Interviewer: The target is an HTH merR-type domain-containing protein from the Terrabacteria group, possibly just one domain of it. Its sequence: MIIGEFSRLTGISAYTLRYYEKKGLLHVERDGAGRRDYREADVEWVKFIKRLKDTGMLLRDIRHYSDLRYQGDKTMEERMELLVRHRRTVVEEQRKWAEYLENLDDKIEIYRERIDGGRG

The starting binder is a nanobody, numbered sequentially along its chain: QVQLQESGGGLVQPGGSLRLSCTASESSFSVVEMGWYRQISGKERELVARITSATGETDYSDSVKGRFTITRDNTKNTVYLQMNSLKRGDTAVYYCNAVGVLRERLLDIWGQGTQVTVSS

Folding the sequences together gives this model.
Amino acid sequence: MIIGEFSRLTGISAYTLRYYEKKGLLHVERDGAGRRDYREADVEWVKFIKRLKDTGMLLRDIRHYSDLRYQGDKTMEERMELLVRHRRTVVEEQRKWAEYLENLDDKIEIYRERIDGGRG
Amino acid sequence: QVQLQESGGGLVQPGGSLRLSCTASESSFSVVEMGWYRQISGKERELVARITSATGETDYSDSVKGRFTITRDNTKNTVYLQMNSLKRGDTAVYYCNAVGVLRERLLDIWGQGTQVTVSS
């Protein structure tokens, strides 16, 4: 399918799809007219790339994951290990945001008490 | 279901050595990554060292690189941390961590911790 159709199907902008190709994350074939020809199998893959990026995986690590994936099933355990390492990062971000929310709630409580009590 | 059995902590003089050991209790627990983290009093838990099962890749914090060595027994769910040239700043509770799969579930398991104290 052409880039416009693939962009609509995946919800990922054509600019982002070209960027993924440029960085070697997504391998895209060309048709007889030189246009990008995306495959159905690429739909789930490109959505996963976006999730890795949105959860903070560094580009070099996404590229490493992609290189392993294109080697096929023999690298499945290695890919799982990369995802487990990334999971650690995501868990740490969750903990930080919980702490940030706690601090924000404390600040809101200070203002609530000042508004309600006027001084007590 | 999966528990981590930690051992090897204790009191040691500066410049001394300790070896920590950690074993996951379930033989059917398929470890993806194991490692050691530490919590220095008044600080947040931090990575010390970790090792992956499939590739054997290791990762060390800068503060221990060159002094600590993590190894894994490939025939067991056991990880060791050899701690050499210990400094007073290494005093902390050391926690084993394992990420793996049991009965198609991903588990992230922490030990109860073992105290390491470096003091004269």
């Amino acid at each position: 399918m052409i880039i416009g159709e693939f962009s609509r199907l995946t919800g990922i902008s054509a600019y982002t799809l070209r960027y993924y190709e440029k960085k070697g994350l997504l391998h895209v074939e060309r048709d007889g007219a030189g246009r990008r020809d995306y495959r159905e199998a690429d739909v789930e893959w490109v959505k996963f790339i976006k999730r890795l990026k949105d959860t903070g995986m560094l580009l070099r690590d996404i590229r490493h994951y992609s290189d392993l994936r294109y080697q096929g099933d023999k690298t499945m355990e290695e890919r799982m290990e990369l995802l487990v390492r990334h999971r650690r990062t995501v868990v740490e971000e969750q903990r930080k945001w919980a702490e940030y929310l706690e601090n924000l709630d404390d600040k809101i409580e200070i203002y609530r008490e000042r508004i309600d009590g006027g001084r007590g | 279901q999966v528990q981590l059995q930690e051992s090897g902590g204790g009191l040691v003089q500066p410049g001394g050595s300790l070896r920590l050991s950690c074993t996951a209790s379930e033989s059917s627990f398929s470890v993806v990554e194991m490692g050691w983290y530490r919590q220095i009093s008044g600080k947040e838990r931090e990575l010390v060292a970790r090792i992956t099962s499939a590739t054997g890749e290791t990762d060390y914090s800068d503060s221990v690189k060159g002094r600590f060595t993590i190894t894994r027994d490939n025939t067991k769910n056991t990880v060791y941390l050899q701690m050499n040239s210990l400094k007073r700043g290494d005093t902390a509770v050391y926690y084993c961590n394992a990420v793996g799969v049991l009965r198609e579930r991903l588990l992230d398991i922490w030990g109860q911790g073992t105290q390491v104290t470096v003091s004269s």

How does it sit on the target?

Designer: It has no reliable pose. Every structure and binding effect here comes from computer prediction, not laboratory measurement.

Interviewer: The first candidate puts valine in place of the binder's Thr55, in CDR2, and tyrosine in place of Asp108, in CDR3. Would it bind more weakly or more strongly than the start, our reference?

Designer: More weakly, the prediction says. Neither design settles into a pose, so contacts cannot explain it, and neither replacement can be singled out.

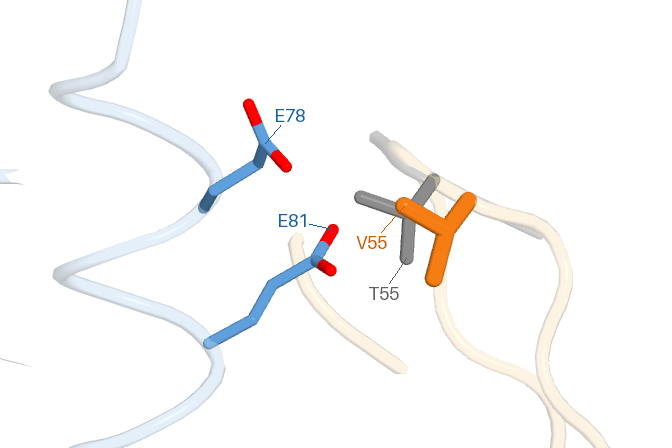
Valine in place of Thr55 near target Glu78 and Glu81, with the old side chain gray, the new one orange and target residues blue. Throughout, dashed lines are the polar contacts of just the one model drawn; the text counts only contacts that most of the models share.

Interviewer: How does glutamate in place of Asp108 affect the favourability of binding?

Designer: It is predicted to go down. The charge stays and the side chain lengthens, but without a dependable pose the cause is unclear.

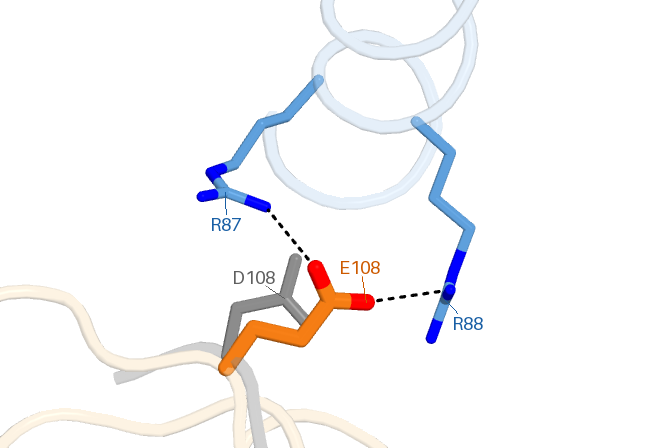
Glutamate in place of Asp108, with target Arg87 and Arg88.

Interviewer: Which describes histidine in place of Thr55, a stronger binder or a weaker one?

Designer: A weaker one, as modelled. A ring replaces a small hydroxyl-bearing side chain, and the pose remains unresolved.

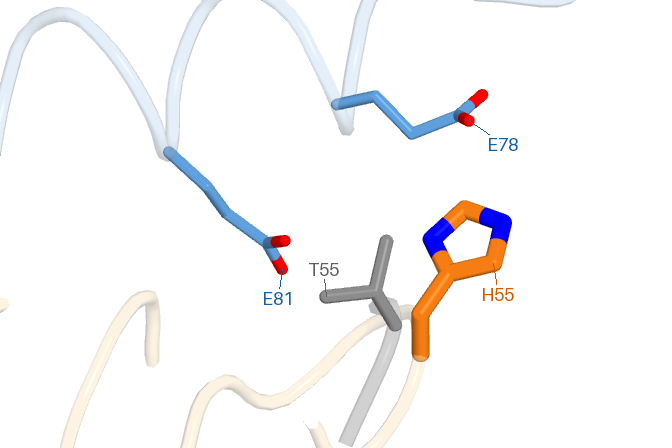
Histidine in place of Thr55, with target Glu78 and Glu81.

Interviewer: Rank valine in place of Ala54, in CDR2, against the reference.

Designer: The candidate is predicted to bind more strongly and becomes the reference. A pose emerges, with Val54 resting against target Glu77 and Glu81 and its backbone hydrogen-bonding to Glu81. The branched side chain may help seat the loop against the glutamates' carbon stems.

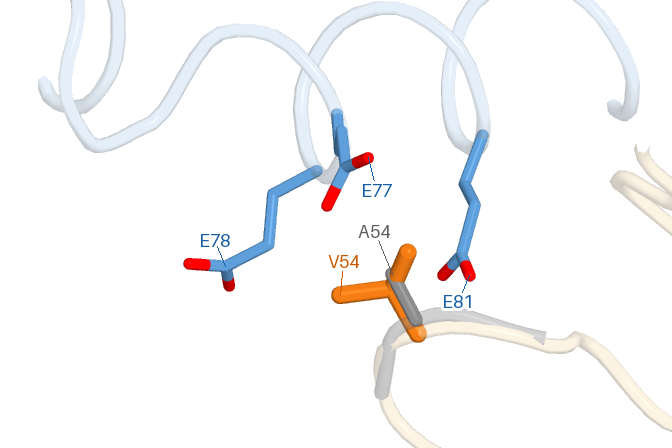
Valine in place of Ala54, with target Glu77, Glu78 and Glu81.

Interviewer: Summarise the effect of phenylalanine in place of Glu57, also in CDR2.

Designer: Enhanced binding is predicted, so it carries forward. Glu57 forms a salt bridge with target Arg85, whereas Phe57 lies against that arginine. Aromatic rings pair well with arginine's flat, charged group, which may be worth more than an exposed salt bridge.

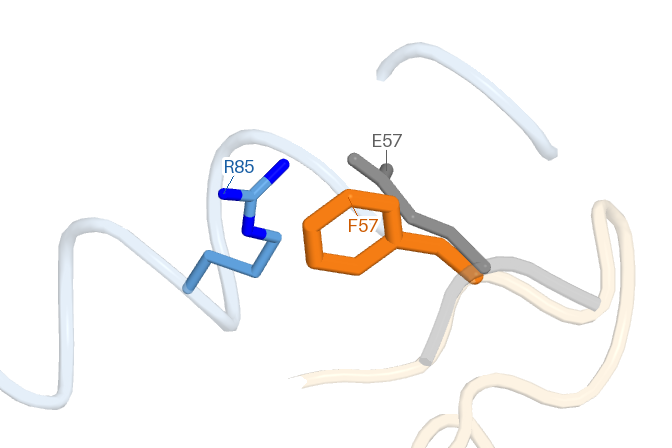
Phenylalanine in place of Glu57, with target Arg85.

Interviewer: Would isoleucine in place of Leu106, in CDR3, outcompete the reference?

Designer: Plausibly not; they are modelled as evenly matched, and leucine stays. Both isomers lean on target Arg87, apparently offering similar nonpolar surface.

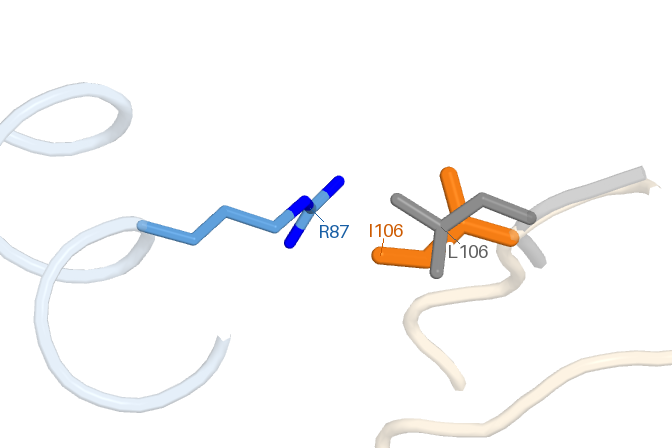
Isoleucine in place of Leu106, with target Arg87.

Interviewer: Would tyrosine in place of Arg50, in CDR2, bind more weakly or more strongly?

Designer: More strongly, by prediction, making it the new reference. Arg50 holds a positive charge near target Arg85 and Arg88. Tyrosine removes that likely repulsion, and both contacts and hydrogen-bonds to Arg88. The binder's Glu33 gains contact with target Val84, although Arg88 loses its salt bridge to Glu33 and its hydrogen bonds to the binder's Tyr37 and Asn97.

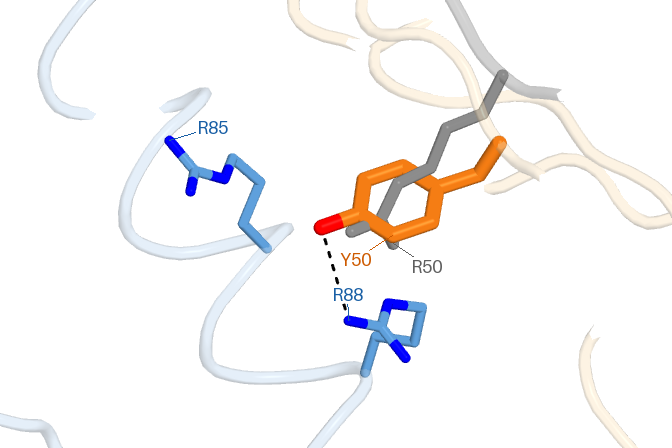
Tyrosine in place of Arg50, with target Arg85 and Arg88.

Interviewer: What does alanine in place of Ser53, in CDR2, do to the favourability of binding?

Designer: It is essentially unaffected in the prediction, and serine stays. Either residue hydrogen-bonds to target Glu81 through its backbone, so the hydroxyl seems dispensable.

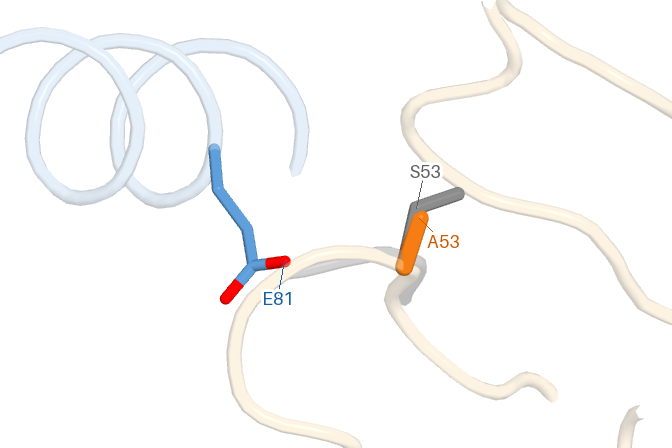
Alanine in place of Ser53, with target Glu81.

Interviewer: Take alanine in place of Val54 with glutamate in place of Phe57. A stronger binder or a weaker one?

Designer: A far weaker one, as computed. Val54 touches target Glu77, Glu78 and Glu81, and Phe57 covers Arg85. With both reverted there is no reliable pose, even with Tyr50 present.

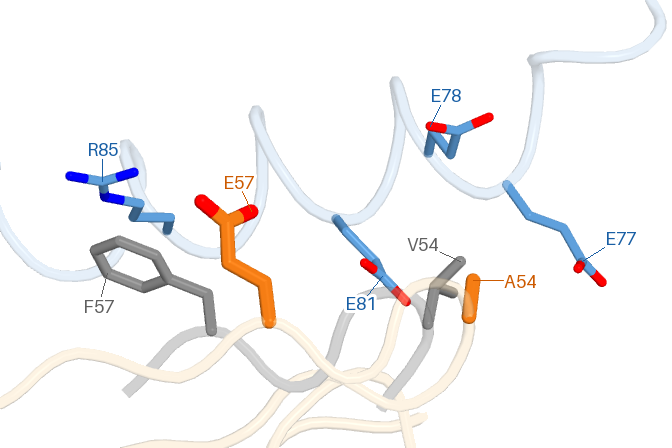
Alanine in place of Val54 and glutamate in place of Phe57, with target Glu77, Glu78, Glu81 and Arg85.

Interviewer: Which binds more strongly, lysine in place of Thr55 or the reference?

Designer: The reference, according to the prediction. Lysine keeps threonine's contact with target Glu78 and Glu81 and the backbone hydrogen bond, but loses the side-chain hydrogen bond to Glu81 and forms no salt bridge. A short, well-placed hydroxyl seems more useful here than an opposite charge.

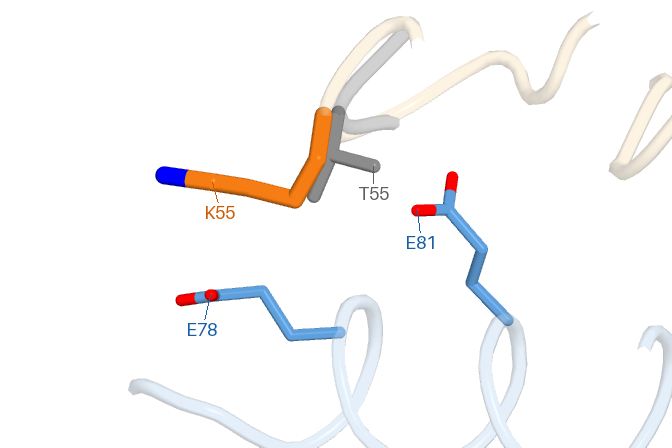
Lysine in place of Thr55, with target Glu78 and Glu81.

Interviewer: Sum up alanine in place of Val54 on its own.

Designer: Reduced binding is expected. Alanine retains the contacts with target Glu77 and Glu81, backbone hydrogen bond included, but no longer reaches Glu78. The drop is smaller than with both reversions, suggesting that Val54 and Phe57 each contribute.

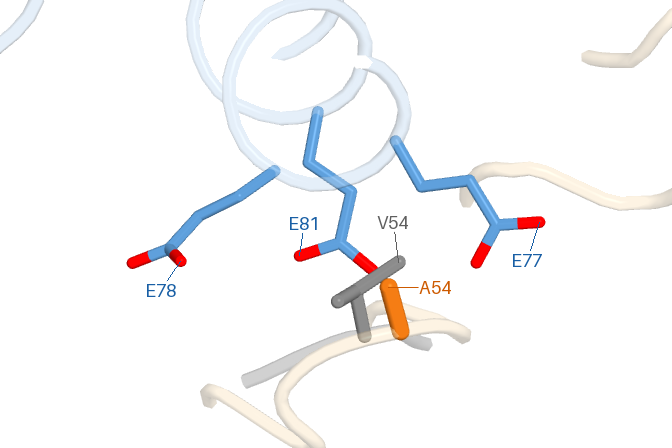
Alanine in place of Val54, with target Glu77, Glu78 and Glu81.

Interviewer: Would lysine in place of Gly56, in CDR2, outcompete the reference?

Designer: Probably not; predicted binding is about even, so glycine remains. Glycine only grazes target Glu81, and lysine finds no lasting partner, so its charge apparently goes unused.

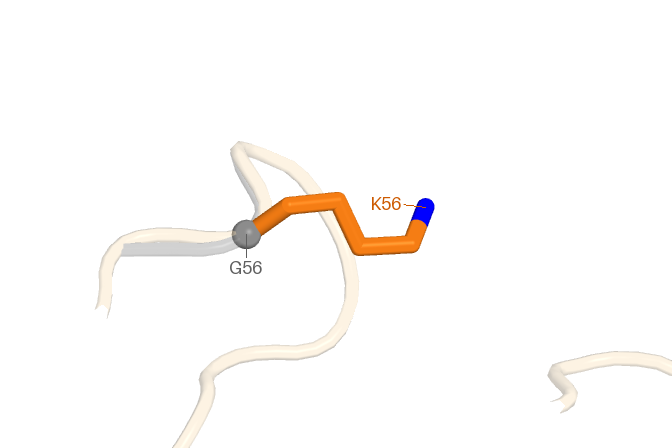
Lysine in place of Gly56, with no target residue close enough to draw.

Interviewer: Consider glycine in place of Thr52, in CDR2, with alanine in place of Val99, in CDR3. Weaker or stronger?

Designer: Stronger, as modelled, and both enter the reference. Thr52 hydrogen-bonds to target Glu81 and touches Arg85, while glycine just brushes Glu81. Ala99 likewise keeps little of valine's contact with target Val84. The binder also loses Tyr50's hydrogen bond to Arg88 and Asp108's packing against Arg87. However, its Glu33 and Tyr37 now rest against Arg88, and Glu33 regains its salt bridge there. Smaller side chains may let the surfaces settle differently, but neither replacement can take the credit alone.

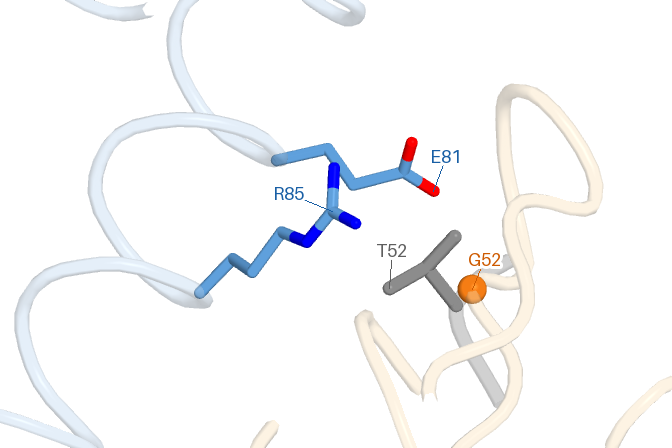
Glycine in place of Thr52, with target Glu81 and Arg85.

Interviewer: How does tryptophan in place of Thr58, in CDR2, affect the favourability of binding?

Designer: It falls sharply in the prediction. Threonine skims target Arg85, and tryptophan makes no persistent contact. The binder's Arg45 loses its salt bridge to target Glu92, and Glu33 no longer lies against Arg88. New contacts, including a salt bridge from the binder's Glu44 to target Arg95, evidently do not compensate. The replacement may shift the whole fit.

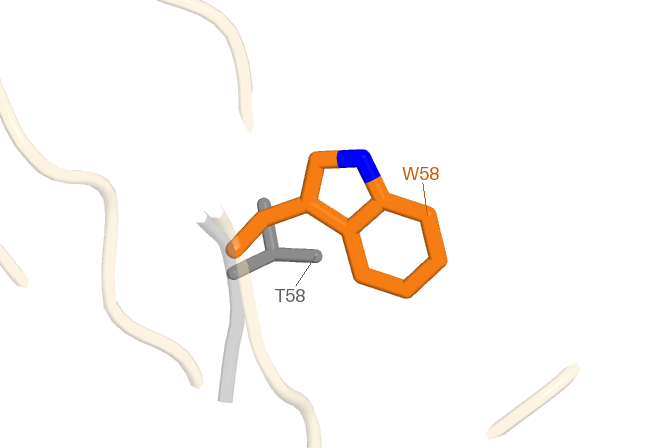
Tryptophan in place of Thr58, with no target residue close enough to draw.

Interviewer: Is isoleucine in place of Val32, in CDR1, better described as a stronger binder or a weaker one?

Designer: A weaker one, by prediction. It keeps valine's contacts with target Glu81 and Val84 and adds Met80. The contacts do not explain the loss, though crowding is possible.

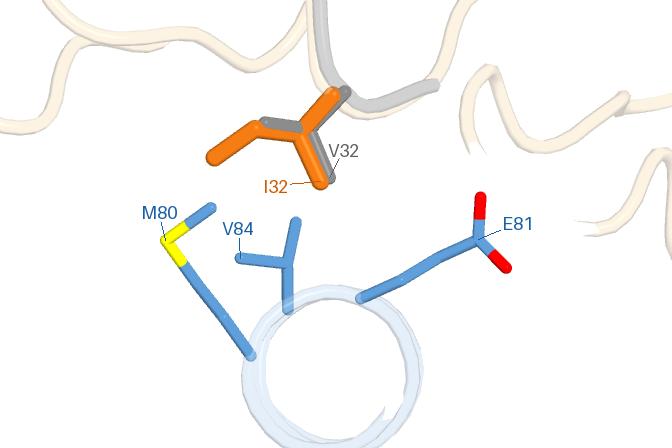
Isoleucine in place of Val32, with target Met80, Glu81 and Val84.

Interviewer: Rank methionine in place of Gly52, together with arginine in place of Phe57, against the reference.

Designer: The reference is predicted to bind more strongly. Methionine makes fuller contact than glycine, against target Glu81 and Arg85. Arginine gives up phenylalanine's hold on those residues and only grazes target Asp61 and Leu82. The binder's Glu33 leaves Val84 and Arg88 to pair with Arg85. Added bulk, the lost ring or repulsion from Arg85 could each be responsible.

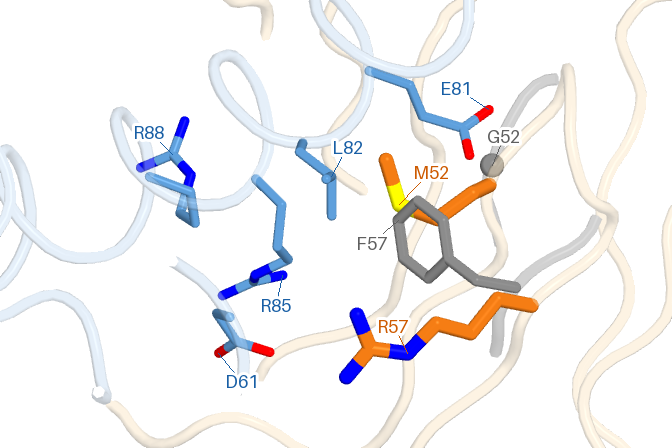
Arginine in place of Phe57 and methionine in place of Gly52, with target Asp61, Glu81, Leu82, Arg85 and Arg88.

Interviewer: Summarise leucine in place of Phe57 with serine in place of Thr58.

Designer: Greatly reduced binding is predicted. Leucine trades the ring's contacts with target Glu81 and Arg85 for a backbone hydrogen bond to Arg85, and serine loses threonine's light touch there. Among other shifts, Arg85 forms a salt bridge with the binder's Glu33 instead of Asp59. Either replacement could matter, since both candidates that alter Thr58 fare poorly.

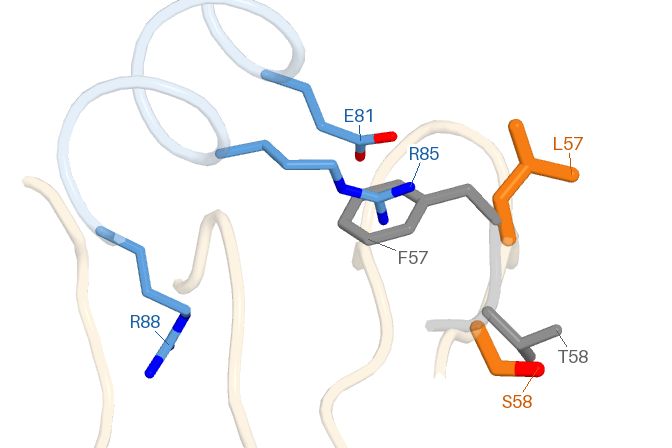
Leucine in place of Phe57 and serine in place of Thr58, with target Glu81, Arg85 and Arg88.

Interviewer: Which design comes out best overall?

Designer: The one carrying Tyr50, Gly52, Val54, Phe57 and Ala99. It is predicted to bind far better than the start, with moderate confidence in the interface. Its sequence: QVQLQESGGGLVQPGGSLRLSCTASESSFSVVEMGWYRQISGKERELVAYIGSVTGFTDYSDSVKGRFTITRDNTKNTVYLQMNSLKRGDTAVYYCNAAGVLRERLLDIWGQGTQVTVSS

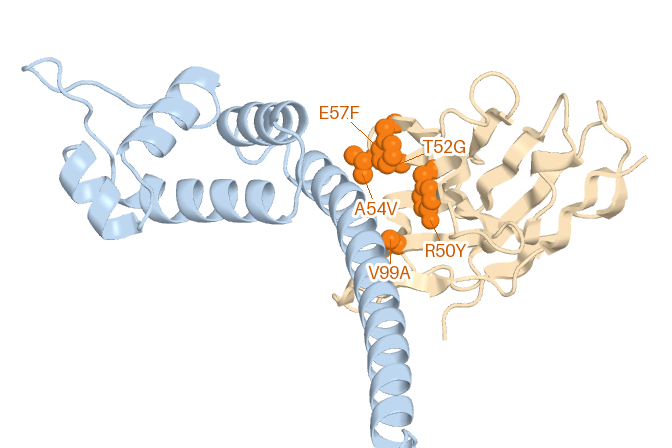
The final complex, with the target pale blue, the binder pale orange and side chains that differ from the start as orange spheres.

Interviewer: What does this target want from a binder?

Designer: The predictions favour a close fit along its charged helical surface from Glu77 to Glu99. At the acidic patch around target Glu81, they favour valine at binder position 54, threonine's hydroxyl at 55 and backbone hydrogen bonds from 53 to 55, with Val32 reaching target Val84.

For target Arg85 and Arg88, they favour aromatic rings at binder positions 57 and 50, supported by Tyr37 and the acidic Glu33 and Asp59. In the modelled complex, the binder's Leu106 and Asp108 meet target Arg87, while framework Arg45 pairs with target Glu92.

Small residues at 52 and 99 are favoured as a pair, and 53, 56 and 106 tolerate the replacements tried. The predictions argue against arginine at 50, extra bulk at 32, and giving up Thr55, Phe57 or Thr58, even though Thr58 hardly meets the target.